# Fitting a minibinder to a helical patch on ferritin

A phenylalanine lay at the heart of the site on this ferritin from Geobacteraceae, with small nonpolar side chains nearby and charged ones around the rim. The starting design, a 66-residue minibinder, covered it with a helix.

Target sequence: MKDLIEEAFRVAILTETSSYELYRNATVMIPDGRGKQVFERLAREESKLIDEILKHCPDRLAELRQKPDDRPLPRFDECLLESPERRLFNHLRVALRHKHACIDRYATFVNAFRDPALCEVFELALGMSRKQYGLIAQEYTQADLRLHRPGVNRRAKRTHFRGVSRPAPNEHSQLFISLLDSGRRSPF

Starting binder: MKVFDFNKESVKELKKFIDEVLRSESSLEELEEAVKEFAKKNGKFDDDTVDVLIVFLKIRYDQRNR

Computed backbone of the complex, before any changes:
């Protein structure tokens, strides 16, 4: 149905715009180093992917093309008491969960929309999402290992997070990352 | 297109049902189950179409919480 296809393109554009904003905000929040460079790369890749999706979408969705606003992050002083390692880890965790959802969306669209032209663009988005997921998962695993080294897990005042963010239910994400890790045994 | 051989009126009804259940305070898991039960009870939806509409449900649910 044309309504479902148009909605799928709307979802794709908004999804990758949200990805772009997520990665751009992370580059502002994360200290200089490899982690910031990863998010800068991801943001550039999202911009190119959005352009590709727009080439294939119905013309009436053109208004969704507006680039994300790169306004300064509001009130990040609430997060400044986090260690740089904890900040990086938290941004990677959020990005990983977000990309897992993106993969699920595009796999669903590819399976449902068997038109070759539609499959081409959603397969491109699926492939990019899988590639980005792998990169984020690799960095997440390294950040997680650093947080569990002796002497790195110094107490931080955890009360500063209780009123602002809920811990994501990330047990599935951690299990999924463990299943994907190189060199660790899978529970399957 | 094979995906679009299903009944257009049935898809409209399922979208309307999704709009209704999103107004409740149910969890996402409960909403997904309600949509799947509605589609099963009506018997006219191909599984791929239901899966797409579940994707749209999840996105609308996340927007509601922002």
């Amino acid at each position: 149905m044309k309504d479902l296809i148009e909605e799928a393109f709307r979802v794709a554009i908004l999804t990758e715009t949200s990805s772009y904003e997520l990665y751009r905000n992370a580059t502002v929040m994360i200290p200089d180093g490899r982690g910031k460079q990863v998010f800068e790369r991801l943001a550039r890749e999202e911009s190119k992917l959005i352009d590709e999706i727009l080439k294939h979408c119905p013309d009436r969705l053109a208004e969704l093309r507006q680039k994300p606003d790169d306004r300064p992050l509001p009130r990040f002083d609430e997060c400044l008491l986090e260690s740089p390692e904890r900040r990086l880890f938290n941004h990677l965790r959020v990005a990983l969960r977000h990309k897992h959802a993106c993969i699920d969306r595009y796999a669903t669209f590819v399976n449902a929309f068997r038109d070759p032209a539609l499959c081409e663009v959603f397969e491109l988005a699926l492939g990019m999402s899988r590639k980005q997921y792998g990169l984020i998962a690799q960095e997440y695993t390294q950040a997680d290992l650093r947080l569990h080294r002796p002497g790195v897990n110094r107490r931080a005042k955890r009360t500063h997070f209780r009123g602002v963010s809920r811990p994501a239910p990330n047990e599935h994400s951690q299990l999924f990352i463990s299943l994907l890790d190189s060199g660790r045994r899978s529970p399957f | 297109m094979k995906v679009f051989d299903f009944n257009k009126e049935s898809v409209k009804e399922l979208k309307k049902f999704i709009d209704e259940v999103l107004r409740s305070e149910s969890s996402l898991e409960e909403l997904e189950e309600a949509v799947k039960e509605f589609a099963k009870k009506n018997g006219k939806f191909d599984d791929d179409t239901v899966d797409v509409l579940i994707v749209f449900l999840k996105i609308r649910y996340d927007q509601r919480n922002r």

That phenylalanine, target F109, met V52, V55 and F56 of the binder's third helix. Each mutant was made from the running best and compared with it, and all mutations were in the binder. The structures and binding effects were computed, not measured, and may be mistaken.

## 1. K8I and I59Q

Binder K8, in the first helix, had no consistent target partner, while I59, in the third, rested against target V11 and R105. The mutant ranked lower and could not be placed reliably. A polar amide may have suited V11 poorly, though K8I could also have contributed.

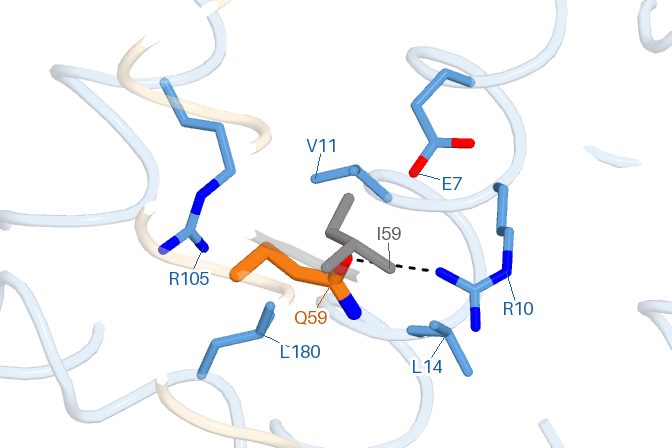
I59Q near target V11 and R105, with the old side chain gray, the new one orange and target residues blue. Only one of the repeated predictions is pictured each time, with dashes for its possible hydrogen bonds; the text follows the consensus of the predictions, so the two can differ.

## 2. F4I, F6L and V55W

In the binder's opening loop, F4 lay against target M1 and I5, and F6 grazed target M1. Binder V55 met target R105, T108 and F109. The modelled interface deteriorated sharply, leaving no dependable pose. Tryptophan may have been too bulky, or the F4 ring may have been missed.

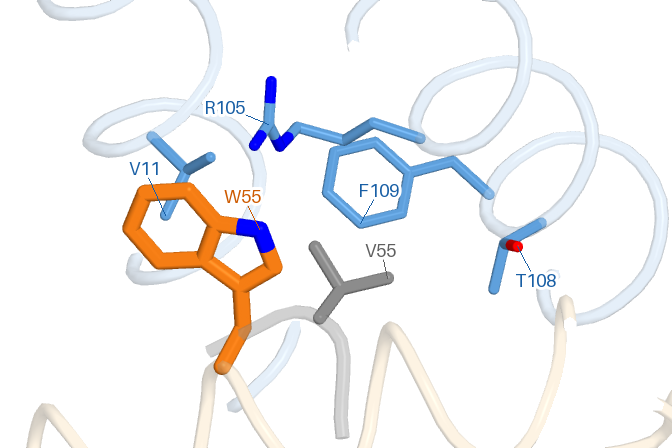
V55W beside target R105, T108 and F109.

## 3. F4V and F56K

Binder F4 touched target M1 and I5, and F56 sat among target E7, A8, V11 and F109. The calculation strongly disfavored replacing them and found no convincing arrangement. Burying lysine's charge in a largely nonpolar hollow was a likely cost, alongside the smaller loop residue.

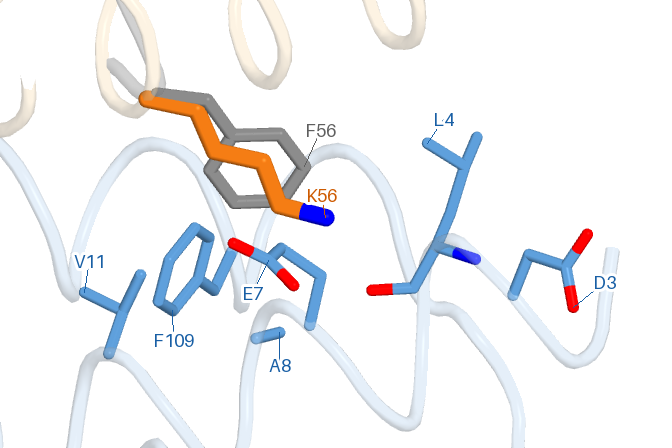
F56K laid onto the earlier pose, among target E7, A8, V11 and F109.

## 4. V55F and F56D

Binder neighbors V55 and F56 both leaned on target F109. With these mutations, the modelled interaction became much weaker and the pose uncertain. A carboxylate is costly to strip of water and might have repelled target E7; a ring next door evidently did not compensate.

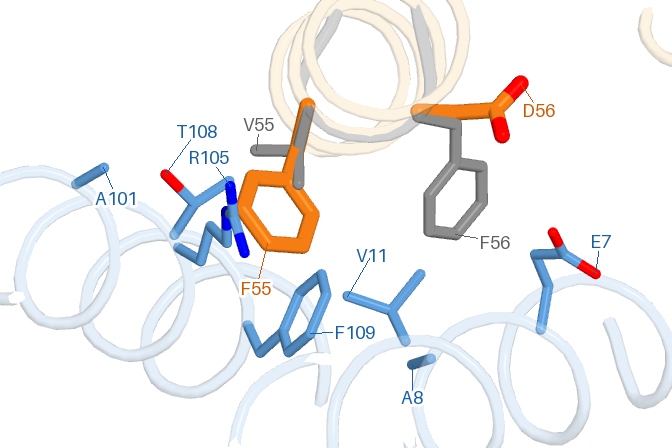
V55F and F56D laid onto the earlier pose, near target E7, T108 and F109.

## 5. M1K, L53Y and F56R

Binder M1 brushed target D115, third-helix L53 brushed target L4, and F56 occupied its hollow. This mutant ranked far lower, with no trustworthy placement. Arginine probably shared lysine's difficulty in burying a charge, although its effect was not isolated.

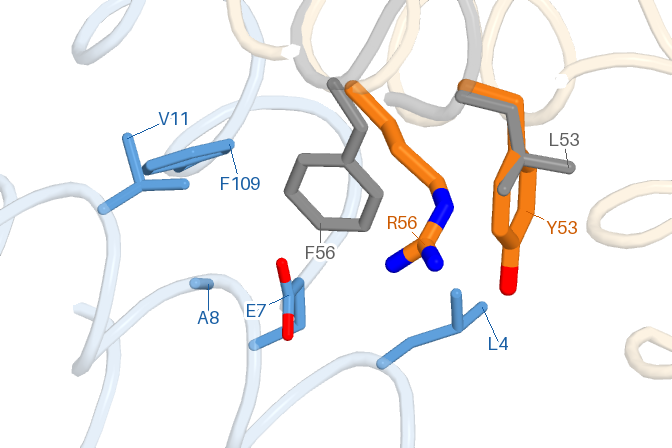
F56R and L53Y laid onto the earlier pose, near target L4, E7 and F109.

## 6. M1L, F6L and K58H

Binder M1 and F6 only skimmed target D115 and M1, respectively, and third-helix K58 had no regular partner. The ranking was essentially unchanged. Binder L1 still skimmed D115, while L6 and H58 made no lasting contact. These positions seemed peripheral, making F6L a less likely culprit in mutant 2.

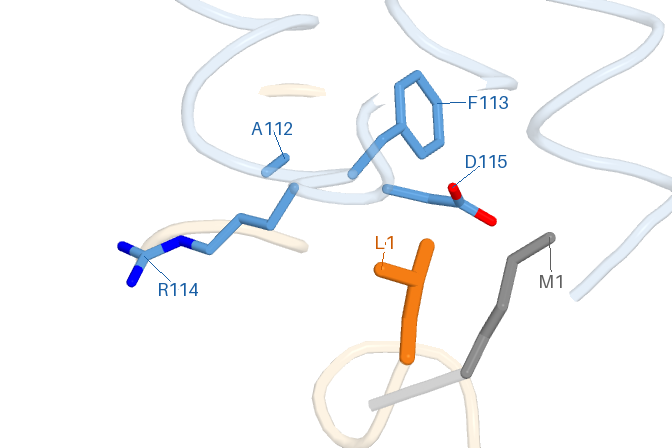
M1L near target R114 and D115, with the old binder laid onto the new pose.

## 7. K8E and V11I

In the binder's first helix, K8 lacked a stable contact and V11 just reached target L4. The calculation favored this mutant, which became the running best. Binder E8 still lacked a partner and I11 only grazed L4, so the contacts did not explain the gain.

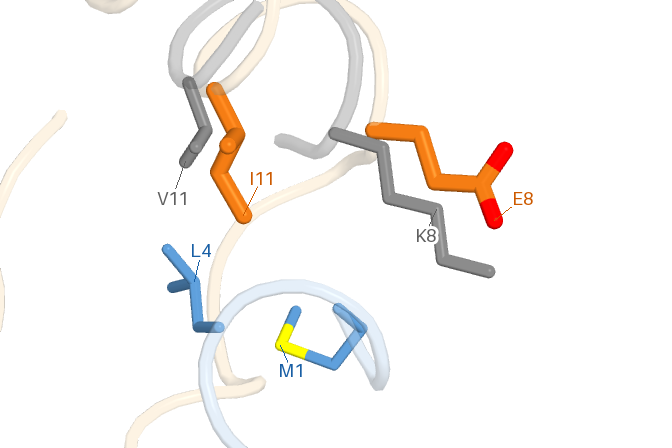
V11I and K8E near target M1 and L4.

## 8. M1L, V3P and F56H

Binder M1 now rested on target R114. Loop residue V3 touched target A112 and F113, with a hydrogen bond between its backbone and that of A112, while binder F56 also reached target L4. The modelled interface deteriorated greatly, and no reliable pose emerged. Proline, which restricts the backbone and lacks an amide hydrogen, may have disrupted the loop; histidine offered a smaller, more polar ring.

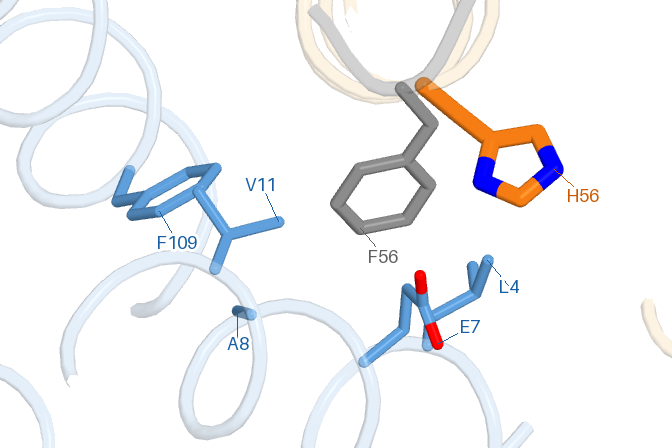
F56H laid onto the earlier pose, among target L4, A8, V11 and F109.

## 9. V3T and F56Y

These mutations put hydroxyls at binder V3, beside target A112 and F113, and at F56 in the hollow. The mutant ranked far lower and its placement was unresolved. Even tyrosine's extra hydroxyl may have been hard to accommodate, though V3T could share the blame.

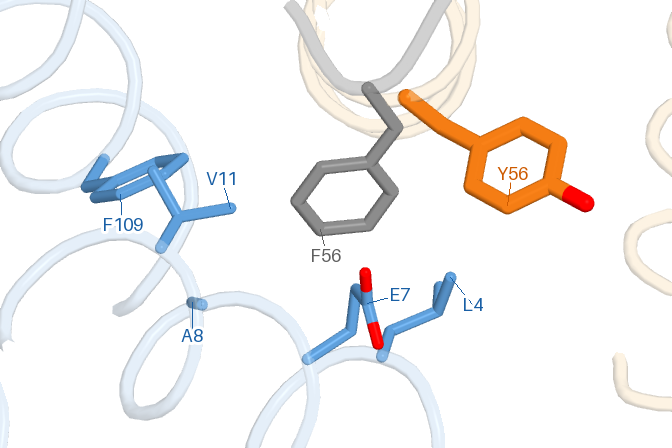
F56Y laid onto the earlier pose, among target E7, A8, V11 and F109.

## 10. M1Y and K15I

Binder M1 lay on target R114, and first-helix K15 formed a salt bridge with target D3. The modelled interaction got weaker. In a shifted pose, Y1 met target D115 and I15 scarcely reached target L4. Binder F4 gained target F113 and binder R60 paired with target E7, perhaps too little to offset the lost D3 contact.

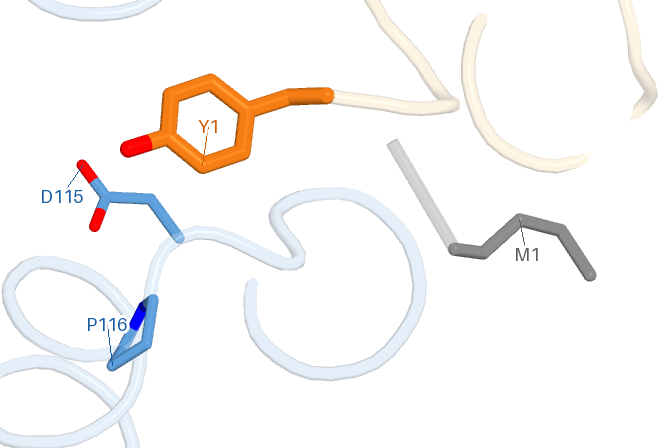
M1Y near target D115 and P116, with the old binder laid onto the new pose.

## 11. K15R, D51E and K58H

Binder K15 paired with target D3, third-helix D51 grazed target T108, and K58 had no persistent contact. The ranking held about level. R15 kept the salt bridge and E51 and H58 behaved like their predecessors, plausibly because the chemistry at the interface changed little. The pose moved, bringing binder F4 onto target F113 and taking I59 off target R105.

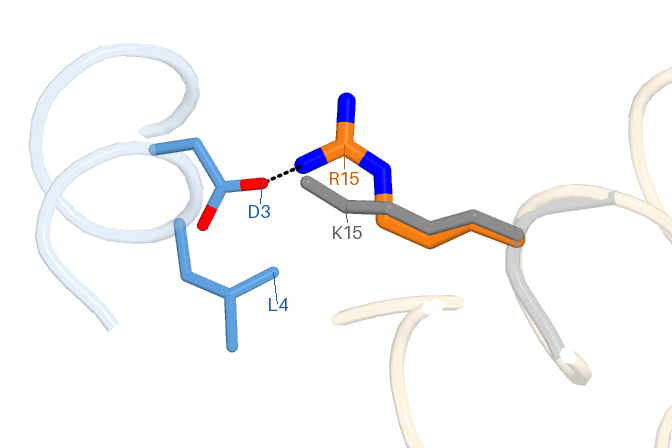
K15R near target D3 and L4, with the old binder laid onto the new pose.

## 12. V55K and F56Y

Binder V55 contacted target R105, T108 and F109, next to F56 in the hollow. This pair of mutations was heavily disfavored, and the calculation could not settle on a pose. Lysine may have repelled R105, and tyrosine was again a suspect.

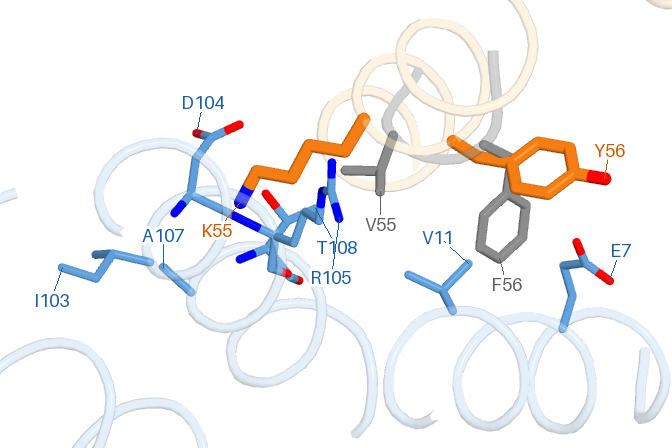
F56Y and V55K laid onto the earlier pose, near target E7, V11, R105 and T108.

## 13. K15L, T49I and R64Q

Binder K15 held its bridge to target D3; in the third helix, T49 brushed target L4 and R64 had no steady partner. The modelled interface improved, and all three mutations were carried forward.

L15 now lay against D3, and I49 against L4. As the binder shifted, its K12 reached D3, its V3 left target A112, and its D48 hydrogen-bonded to target N111 and regained a salt bridge with target R114 seen at the start. Isoleucine probably suited the target's leucine better than threonine had, but no mutation could be credited alone.

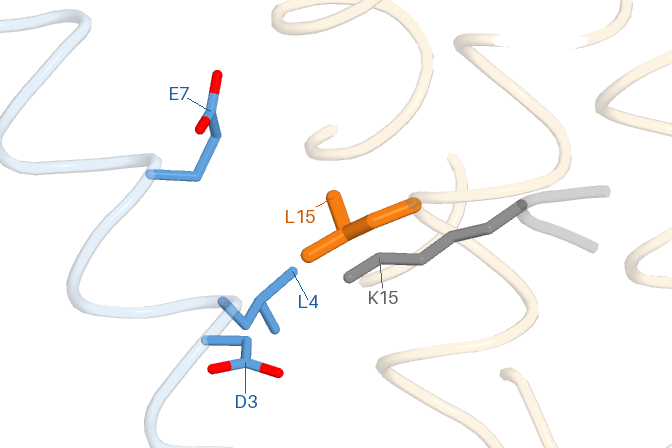
K15L beside target D3, L4 and E7.

## 14. M1Y, L15Y and V55T

Binder M1 touched target R114 and D115, L15 touched target D3, and V55 spanned target R105, T108 and F109. The mutant ranked below the running best. Y1 kept only R114, Y15 moved to target L4, and T55 lost T108. Binder V3, I11 and K12 also lost contacts, suggesting a general loosening.

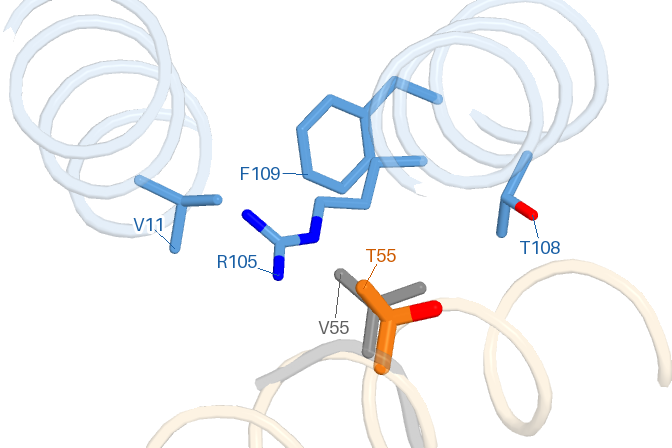
V55T beside target R105, T108 and F109.

## 15. V55L and I59V

Binder V55 sat against target R105, T108 and F109, and I59 against target V11 and R105. The modelled interaction stayed about as strong. L55 preserved its partners, while V59 retained only V11. Modest size changes seemed tolerable when both residues stayed nonpolar, although opposing effects could have cancelled.

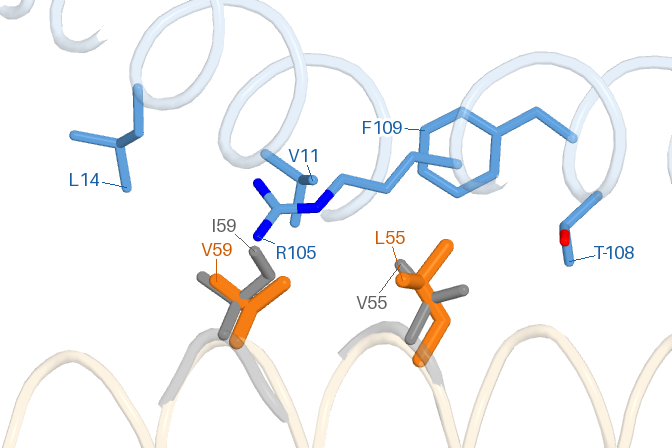
V55L and I59V near target V11, R105, T108 and F109.

## 16. M1P, D48K and V55A

Binder M1 met target R114 and D115, D48 engaged target N111, A112 and R114, and V55 held its usual patch. The calculation disfavored the mutant. P1 lost steady contact, K48 touched N111 and A112 without the former hydrogen bond or salt bridge, and A55 hardly reached target F109. A shift also brought binder R60 near the like-charged target R10. Charge reversal and thinner packing probably both mattered.

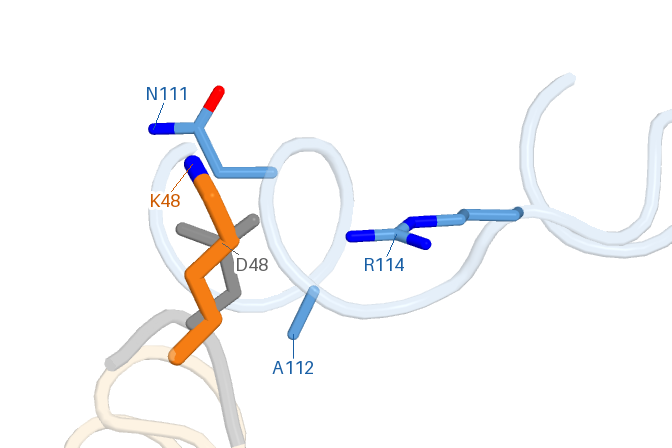
D48K beside target N111, A112 and R114.

## 17. I59F and R66Q

Binder I59 lay on target V11 and R105, while terminal R66 had no settled contact. This mutant ranked higher and became the running best. F59 kept both partners and extended to target L14, so broader nonpolar coverage was the likely reason, though R66Q came with it. Elsewhere, binder E8 gained target K2 and D3, binder V3 lost target F113, and binder R60 approached target R10.

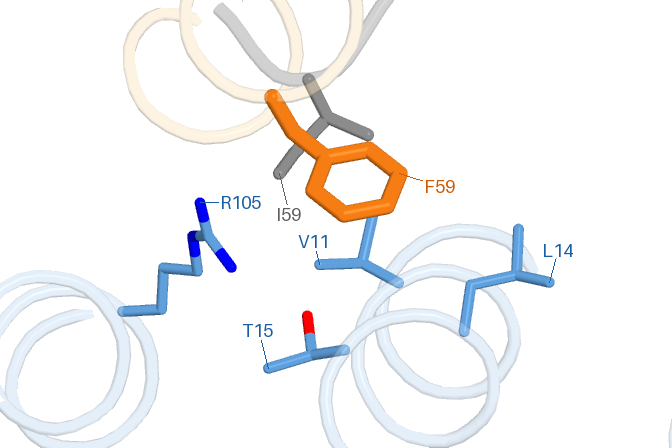
I59F among target V11, L14, T15 and R105.

## 18. R60Y and Q63M

In the binder's third helix, R60 bridged to target E7 but sat near the positive target R10, and Q63 grazed target L14. The ranking hardly moved, so the running best stayed. Y60 hydrogen-bonded to E7 and lay against it and target V11, M63 still grazed L14, and binder E8 lost its packing on target K2 and D3. New packing and relief of repulsion may have balanced the losses.

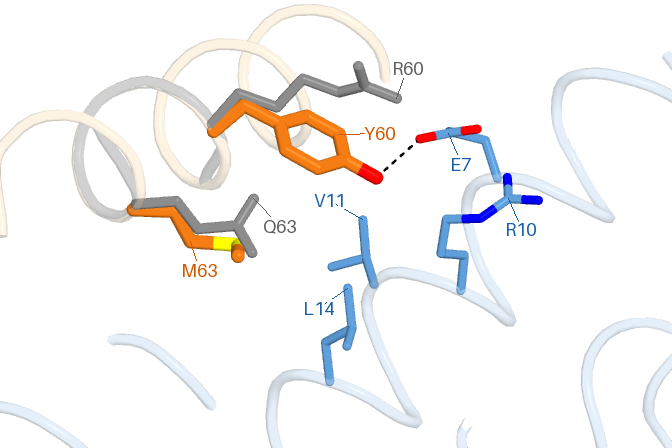
R60Y and Q63M near target E7, R10, V11 and L14.

## What this target wanted from a binder

The overall best was mutant 17, carrying K8E, V11I, K15L, T49I, I59F, R64Q and R66Q. It ranked far higher than the start, and its interface was predicted with confidence.

Final binder: MKVFDFNEESIKELLKFIDEVLRSESSLEELEEAVKEFAKKNGKFDDDIVDVLIVFLKFRYDQQNQ

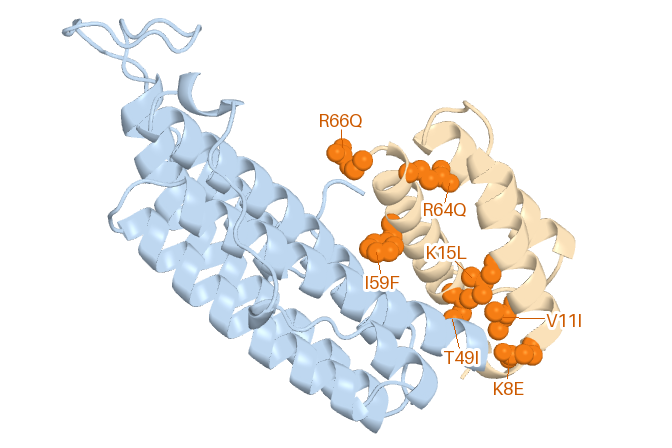
The final complex, with the target pale blue, the binder pale orange and side chains that differ from the start as orange spheres.

The predictions favored a nonpolar stripe along the binder's third helix: I49 on target L4, V52 on target L4, F109 and F113, valine or leucine at 55, phenylalanine in the hollow at 56, and another phenylalanine at 59 reaching target L14.

Around that stripe, the favored design paired binder D48, R60 and D62 with target R114, E7 and R105, respectively, although tyrosine appeared acceptable at 60. Binder E8, I11, K12 and L15 covered the start of the target chain, and a salt bridge from position 15 was dispensable.

The calculation disfavored every mutant that replaced binder F56, even with another aromatic residue. It also disfavored those with aromatic, polar, charged or very small residues at 55, glutamine at 59, or lysine at 48. Because these mutations always came with others, the repeated patterns at 55 and 56 gave the firmest guidance on what to avoid.